The target was small ribosomal subunit protein bS6 from Cyanobacteriota: MSNNYEMMYILRPDLSEEQVQEVSSKYKTMLQDSGASDLQVQVRGKRHLAYPIQNFNDGIYIQVNYKADGSQIKAVERDMRLGEMVIRYLTMKLDAEPIALEADAPPSEPAAPGA

The starting binder was a nanobody, numbered sequentially along its chain: DVQLVESGGGLVQPGGSLRLSCVASGFTISDYAMGWVRQAPGKGLEWVSDISIGGGTNYADSVKGRFAISRDNAKNTLYLQMNRLKPEDTAVYYCARLSDLFEYFGGRYNAIAGQGTQVTVSS

Co-folded model of the target and the binder:
Amino acid sequence: MSNNYEMMYILRPDLSEEQVQEVSSKYKTMLQDSGASDLQVQVRGKRHLAYPIQNFNDGIYIQVNYKADGSQIKAVERDMRLGEMVIRYLTMKLDAEPIALEADAPPSEPAAPGA
Amino acid sequence: DVQLVESGGGLVQPGGSLRLSCVASGFTISDYAMGWVRQAPGKGLEWVSDISIGGGTNYADSVKGRFAISRDNAKNTLYLQMNRLKPEDTAVYYCARLSDLFEYFGGRYNAIAGQGTQVTVSS
């Protein structure tokens, strides 16, 4: 069974452009080699963090969207956890919703808790 | 009908412990990234912890080493174990199902969330 996934990870802000390319290529290759397809890697750039992570106030955001059976996720996340360059990461399964045209038209549900 | 129901909050002395629970219905918790955020009196929402579908966990610096996020897929429940509680941990704690990682990492919490559970740490 093949699903759509989104992974977002944050790199230390003190990496060079060459180091960022090396890390992003490493995880792309890990996913491809383990059977992921339709990979789309977006380097979202250096951004101020809403909260410090490991005493860093900035981070380099990378987004990866891909199609896979999900067996790849634990190994990729383990490598990120054991390494020293990724300071935060999350993977989530995307709904197979065919209406991509409404991605920016959110429902009227309250965003703030208890509002 | 997606719902998240938090529980386990209360009044506790500094140094104490609490375990928060978040029971999910209408979806399978292990298919989503899940998180805890909190709101202290008069303050905005603050990220606390999250857990990836692969099981990886992340913590805000202010709680790292004291709090532990976990889930029980058989009970469709997310947990937050809170140890060595401080008065600064006083807040309403919300469980959230994450839906837009870019917005979430940017501090916008436009996820499905419950009504929250109050944690008060005072002597």

All structures and binding effects described here were predicted by computation, not measured.

D50Y+T57L+G106F in the binder was expected to lower affinity sharply against the starting design, which served as the reference until a candidate surpassed it. Binder D50 had formed a salt bridge with target R88 and rested against target L90, whereas binder T57 and G106 had only grazed the surface. The candidate could not be placed reliably on the target. Trading the charge pair for a bulky neutral ring was the likeliest cause, although no mutation was tested alone.

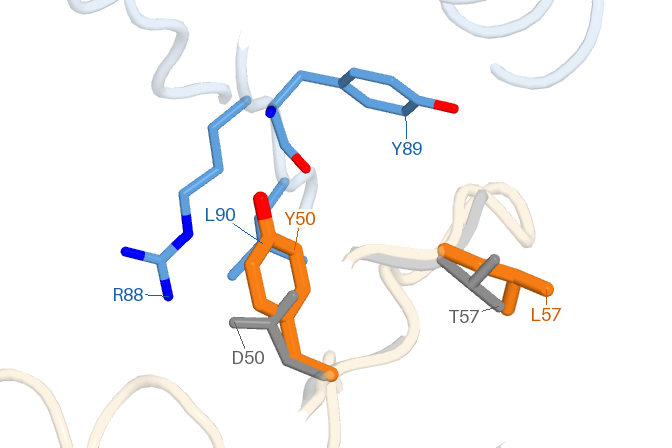
D50Y and T57L, laid onto the reference pose near target R88, Y89 and L90, with old side chains gray, new ones orange and target residues blue. Only one of the repeated predictions is pictured each time, with dashes for its possible hydrogen bonds; the text follows the consensus of the predictions, so the two can differ.

For D31Y, the predicted effect on binding was strongly unfavorable. D31, in the binder's first hypervariable loop (CDR1), had lain against target K93, and with tyrosine no dependable complex emerged. A small acidic side chain plausibly complemented the lysine in a way that an uncharged ring could not.

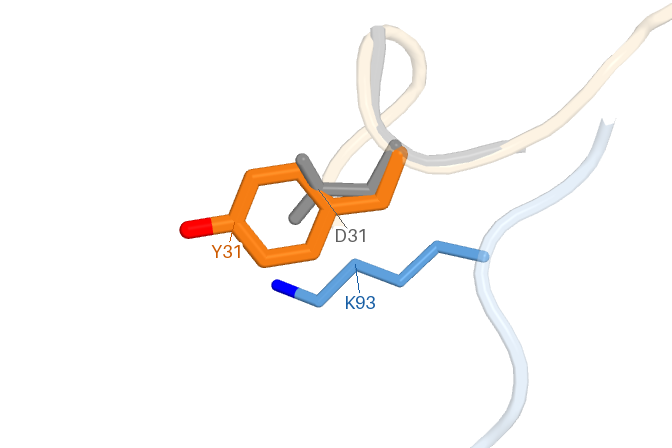
D31Y, laid onto the reference pose beside target K93.

Put simply, I53V+Y104F+Y109H was predicted to make the binder stick less tightly. Binder I53, in CDR2, had touched target Y5, I73, T91 and M92. Valine kept the backbone hydrogen bond to T91 but, one carbon smaller, no longer reached Y5 or I73. Binder F104 still met target L90, and H109 gave up only a faint contact with target Y51. The thinner hydrophobic packing at position 53 was the most visible loss, though the other mutations may have contributed.

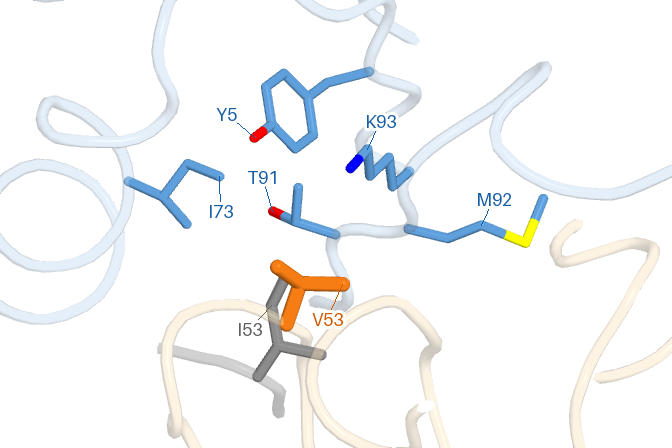
I53V among target Y5, I73, T91 and M92.

Y104W in the binder was expected to raise affinity, and this candidate became the reference. The CDR3 tyrosine had leaned on target L90, yet the larger tryptophan only brushed L90 and R88. The added contacts appeared nearby, where binder L101 now reached target E6 and M7. The indole may therefore have acted indirectly, by changing how the loop settled on the target's strands.

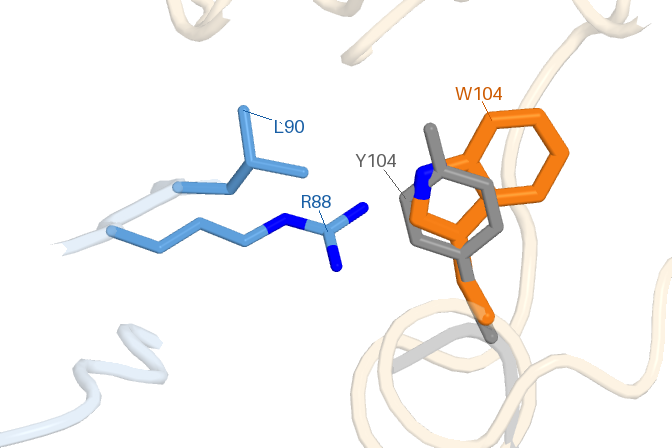
Y104W near target R88 and L90.

The computed effect of F105G was strongly unfavorable for binding. Binder F105 had covered target M8, I10, Y61, R88, Y89 and L90, while its backbone formed a hydrogen bond with Y61. The glycine candidate had no convincing bound arrangement. Removing the ring presumably uncovered a largely hydrophobic patch and made CDR3 more flexible as well.

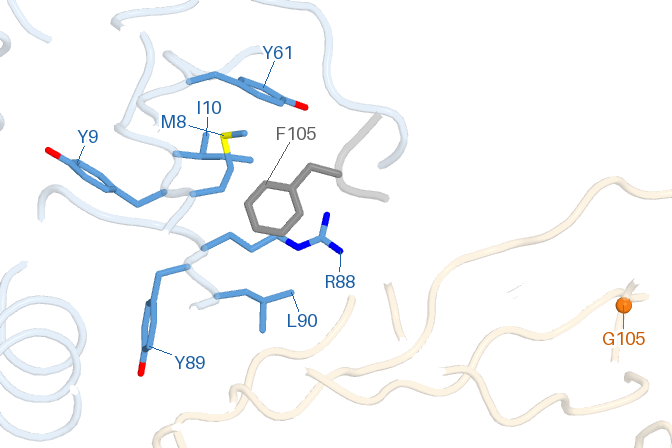
F105G, laid onto the reference pose near target M8, I10, Y61 and L90.

N58Y was predicted to make the binder hold the target far less tightly. Binder N58, at the end of CDR2, had lain against target R88 and hydrogen-bonded to the backbone of target Y89. With tyrosine, the binding geometry became uncertain. A short amide could approach the strand closely, and a long, rigid ring probably could not take its place.

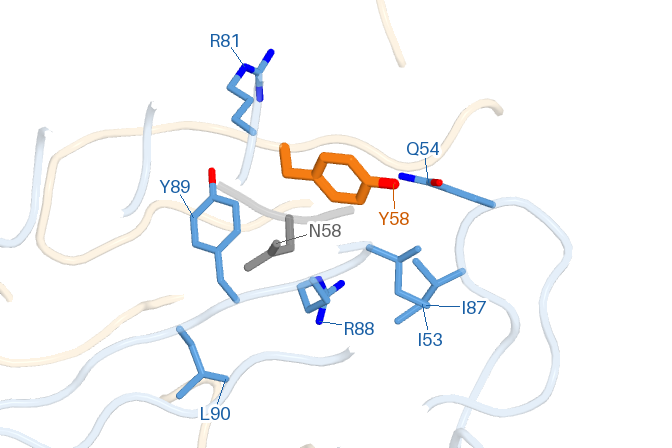
N58Y near target I87, R88, Y89 and L90.

A33Y in the binder was expected to reduce affinity greatly. This CDR1 alanine had made only glancing contact with target T91 and M92, but its replacement left no trustworthy model of the complex. The methyl group probably occupied a space too shallow for a ring, so light contact need not have meant spare room.

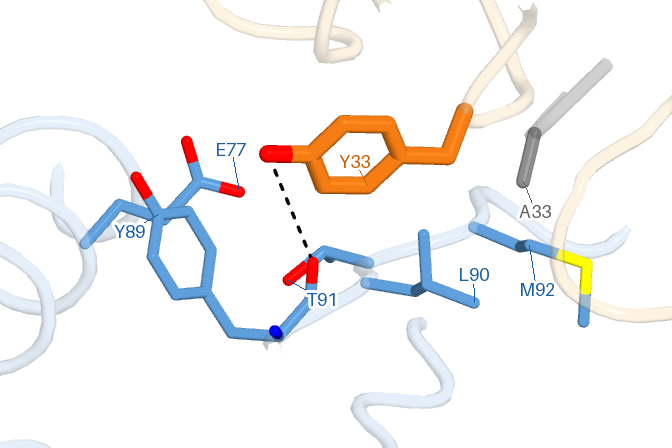
A33Y facing target L90, T91 and M92.

For S52R, the modelled effect on binding was strongly unfavorable. Binder S52, in CDR2, had hydrogen-bonded to E77 on a target helix and to the backbone of T91 on a target strand, while touching target L90. Arginine might in principle have paired with the glutamate, but no reliable complex was obtained. Its length probably outweighed any benefit of charge in a space suited to a hydroxyl.

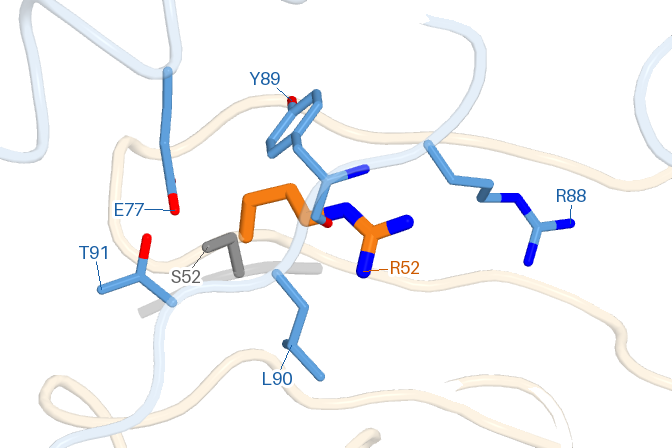
S52R near target E77, L90 and T91.

In plain terms, L101V was predicted to make the binder stick much less tightly. Binder L101, in CDR3, had spanned target E6, M7, M8, L90 and M92, and valine lost E6 and M7. Elsewhere, the backbone hydrogen bond from binder G56 to target E77 disappeared, and a new salt bridge between binder R97 and target D95 did not compensate. The site seemed to require leucine's reach and shape as well as its hydrophobicity.

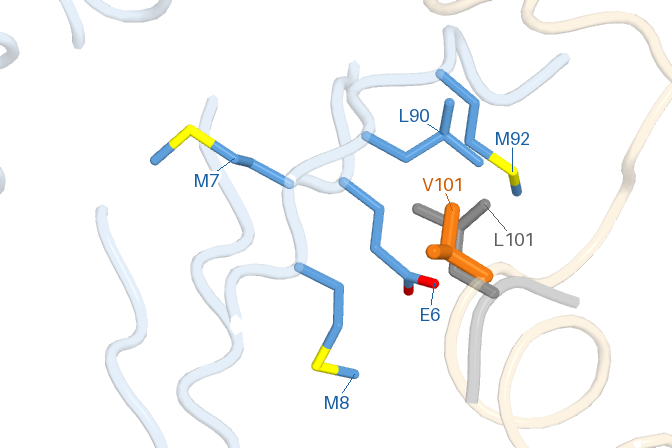
L101V against target E6, M7, M8, L90 and M92.

N58Q in the binder was expected to lower affinity. Glutamine lay against target R88 and Y89 but lacked asparagine's hydrogen bond to the Y89 backbone, and the bond between binder G56 and target E77 was also lost. The amide was unchanged, which suggested that one extra methylene was enough to disturb the local fit.

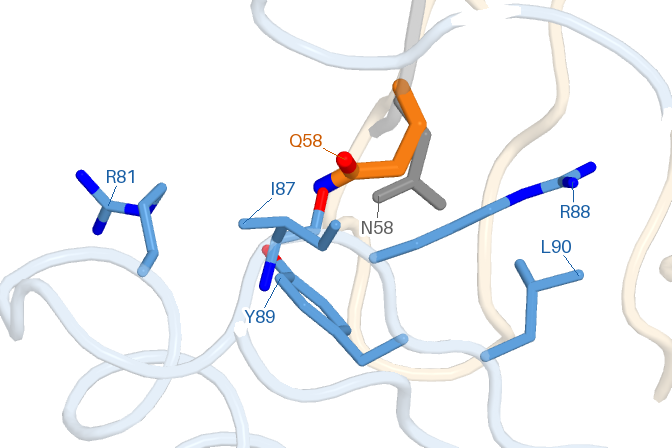
N58Q beside target R88 and Y89.

The predicted effect of D31S was strongly unfavorable for binding. In the current reference, binder D31 formed a salt bridge with target K93, and the serine candidate could not be positioned with any certainty. Since a small neutral residue had now fared poorly just as a large one had, loss of the negative charge explained both results better than crowding did.

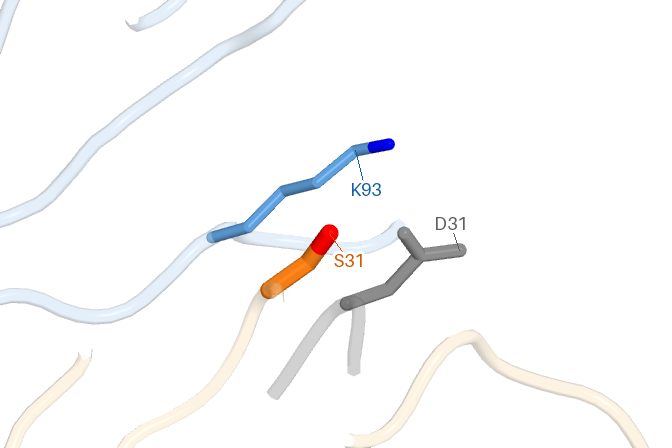
D31S beside target K93.

S52Y was predicted to loosen the binder's hold greatly. No credible bound structure replaced the one in which the serine had linked target E77 to the backbone of target T91. Tyrosine also offered a hydroxyl, but at the far end of a ring, and it presumably met the same shortage of space as arginine.

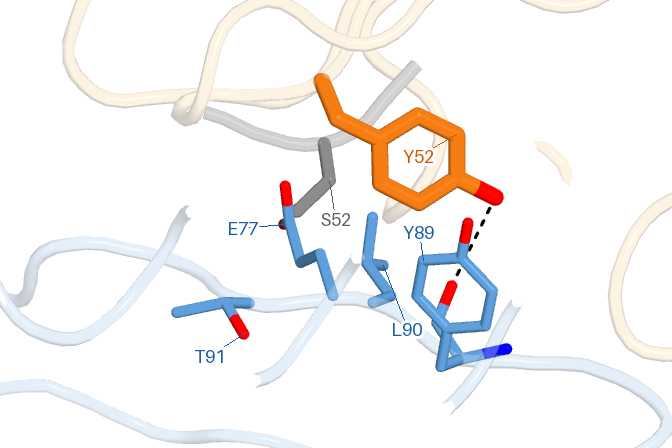
S52Y near target E77, Y89, L90 and T91.

I29F in the binder was expected to raise affinity, and it joined Y104W in the reference. Neither residue at this CDR1 position made lasting contact with the target. Nearby, however, binder D31 gained a backbone-to-backbone hydrogen bond with target K93 and binder A33 settled against target L90, while binder L101 lost target M7. Position 29 commonly points into the body of a nanobody, so phenylalanine may have supported the loop from beneath.

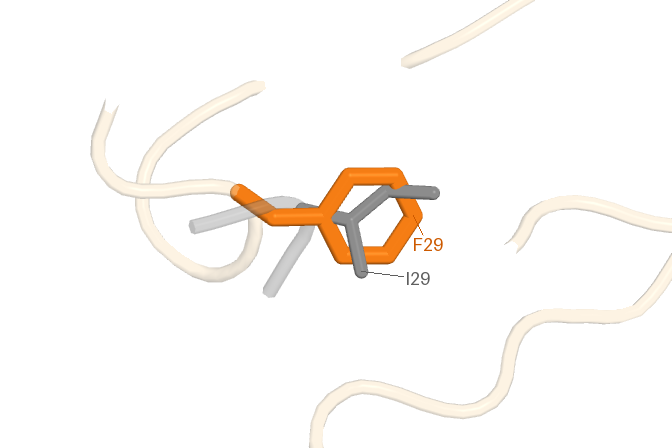
I29F, with no target residue close enough to be drawn.

For D100N+F105M+G106L, the computed effect on binding was favorable, and all three CDR3 mutations were carried into the reference. Binder M105 kept the phenylalanine's contacts, including the backbone hydrogen bond to target Y61, and binder L106 pressed against that tyrosine where glycine had scarcely reached it. Binder N100, like the aspartate, only skimmed target M92. Binder D61 and L101 gained target P52 and T91, respectively, while binder A33 drew away from target L90. Fuller nonpolar coverage of target Y61 was a reasonable explanation, but no single mutation could be given the credit.

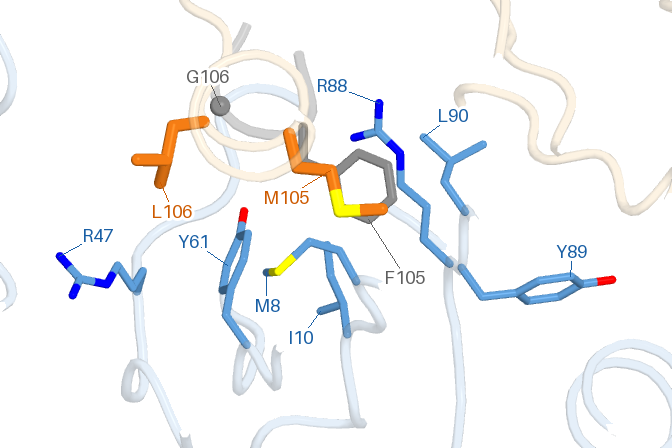
F105M and G106L near target M8, I10, R47, Y61 and L90.

Put simply, M105Q was predicted to make the binder stick less tightly. Glutamine retained the backbone hydrogen bond to target Y61 and added a bond to the backbone of target M8, while binder L106 reached target R47. However, methionine's packing against target Y61 and Y89 was lost. Burying an amide requires stripping away its water, a cost that the new bond probably failed to repay on this hydrophobic patch.

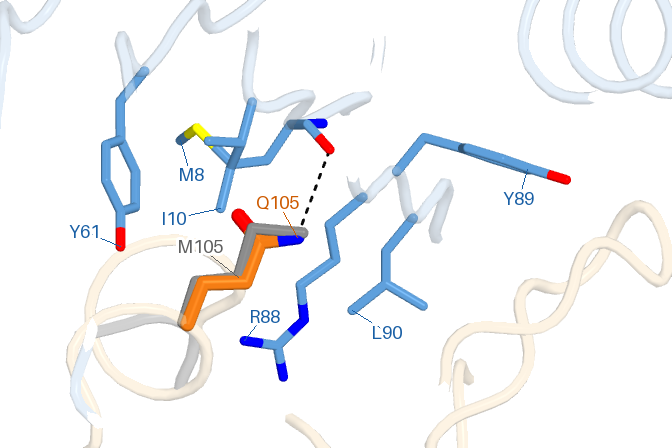
M105Q among target M8, I10, Y61 and Y89.

S52I in the binder was expected to lower affinity steeply. Isoleucine had no side-chain group to reproduce serine's hydrogen bonds to target E77 and T91, and its complex remained ill defined. Charged, aromatic and aliphatic replacements had all fared alike, pointing to a need for small size, probably together with the hydroxyl.

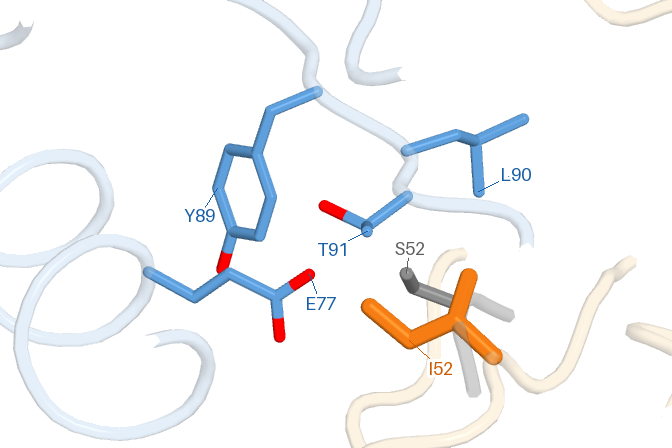
S52I near target E77, L90 and T91.

The modelled effect of G56E was unfavorable for binding. This CDR2 glycine had hydrogen-bonded to target E77 through its backbone. Glutamate lost that bond, although it formed a salt bridge with target R81 and a hydrogen bond with target Y89, and binder L106 gained target R47. These additions may have been outweighed by placing an acid against target E77, or by straining a turn suited to glycine.

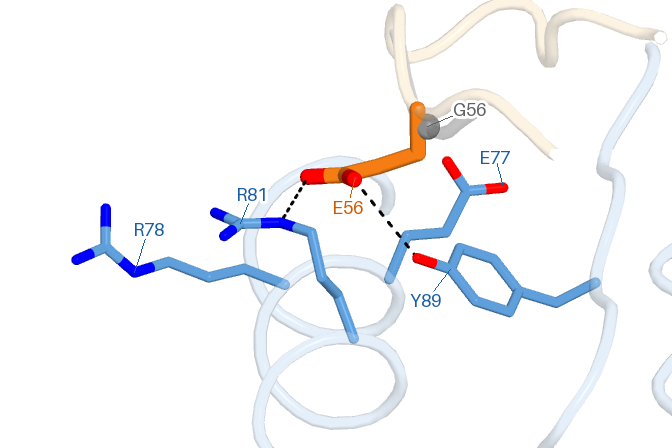
G56E near target E77, R78, R81 and Y89.

N58Q+L98H+F102L was predicted to make the binder stick far less tightly. Binder F102, in CDR3, had lain against target M8, R44, R47 and Y61, whereas leucine made no persistent contact. Binder H98 met target L90 and M92 more fully than L98 had, and Q58 this time kept the bond to the target Y89 backbone. Binder D61 and L101 lost target P52 and T91, respectively. Removing an aromatic face from beside the arginines and tyrosine probably mattered, but F102L was not isolated, and N58Q alone had already been unfavorable.

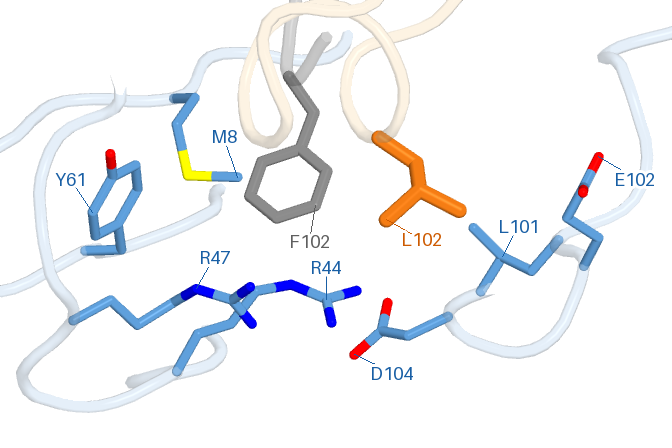
F102L with target M8, R44, R47 and Y61.

S99F+L101W+L106F in the binder was expected to lower affinity greatly. Binder W101 kept target M8, L90 and M92 but lost E6 and T91. Binder F106 added target R47 to its contact with Y61, and binder F99 remained as marginal as the serine. Farther away, binder D31 lost its backbone bond to target K93, and binder W47 and D61 lost target I53 and P52, respectively. The added bulk may have shifted the whole binder, though the responsible ring could not be identified.

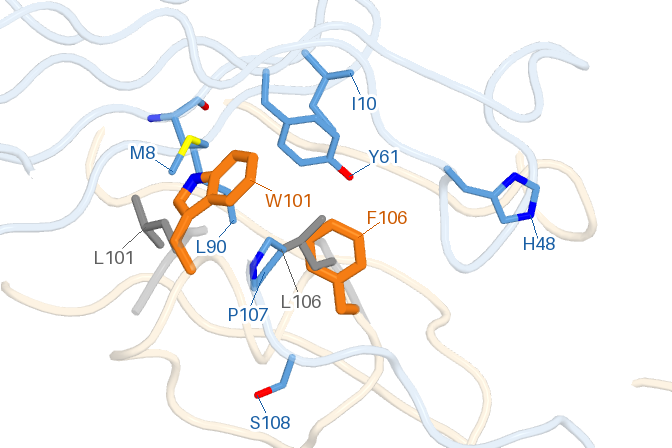
L101W and L106F near target M8, I10, Y61 and L90.

The best candidate overall carried I29F+D100N+Y104W+F105M+G106L and was predicted to bind far better than the starting design, with a confidently modelled interface. Its sequence was: DVQLVESGGGLVQPGGSLRLSCVASGFTFSDYAMGWVRQAPGKGLEWVSDISIGGGTNYADSVKGRFAISRDNAKNTLYLQMNRLKPEDTAVYYCARLSNLFEWMLGRYNAIAGQGTQVTVSS

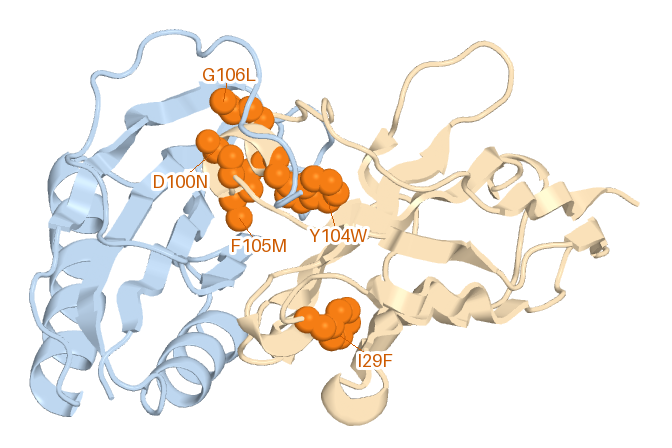
The whole final complex, with the target pale blue, the binder pale orange and side chains that differ from the start as orange spheres.

Taken together, the predictions favored a binder that covered the target's strands around M8, I10, Y61, L90 and M92 with closely fitted nonpolar side chains. In the binder, this meant leucine at 101, methionine or phenylalanine at 105 and, on the evidence of combined mutations, phenylalanine at 102 and leucine at 106, with isoleucine at 53 reaching target Y5 and I73. Binder F29 and W104 were favored despite little or no direct contact, perhaps as supports for their loops.

Around that core, the predictions favored short, precisely placed binder residues: aspartate at 31 beside target K93, serine at 52 and glycine at 56 for target E77, asparagine at 58 for the target Y89 backbone, and probably aspartate at 50 for target R88. Binder framework residues L45, E46, W47 and D61 met the target loop from Y51 to N55 but were never varied. The changes to avoid in the binder were added bulk at 33, 52 or 58, loss of charge at 31, glutamate at 56, a shorter or probably a much larger side chain at 101, and glycine or a polar amide at 105, even where the replacement brought new contacts.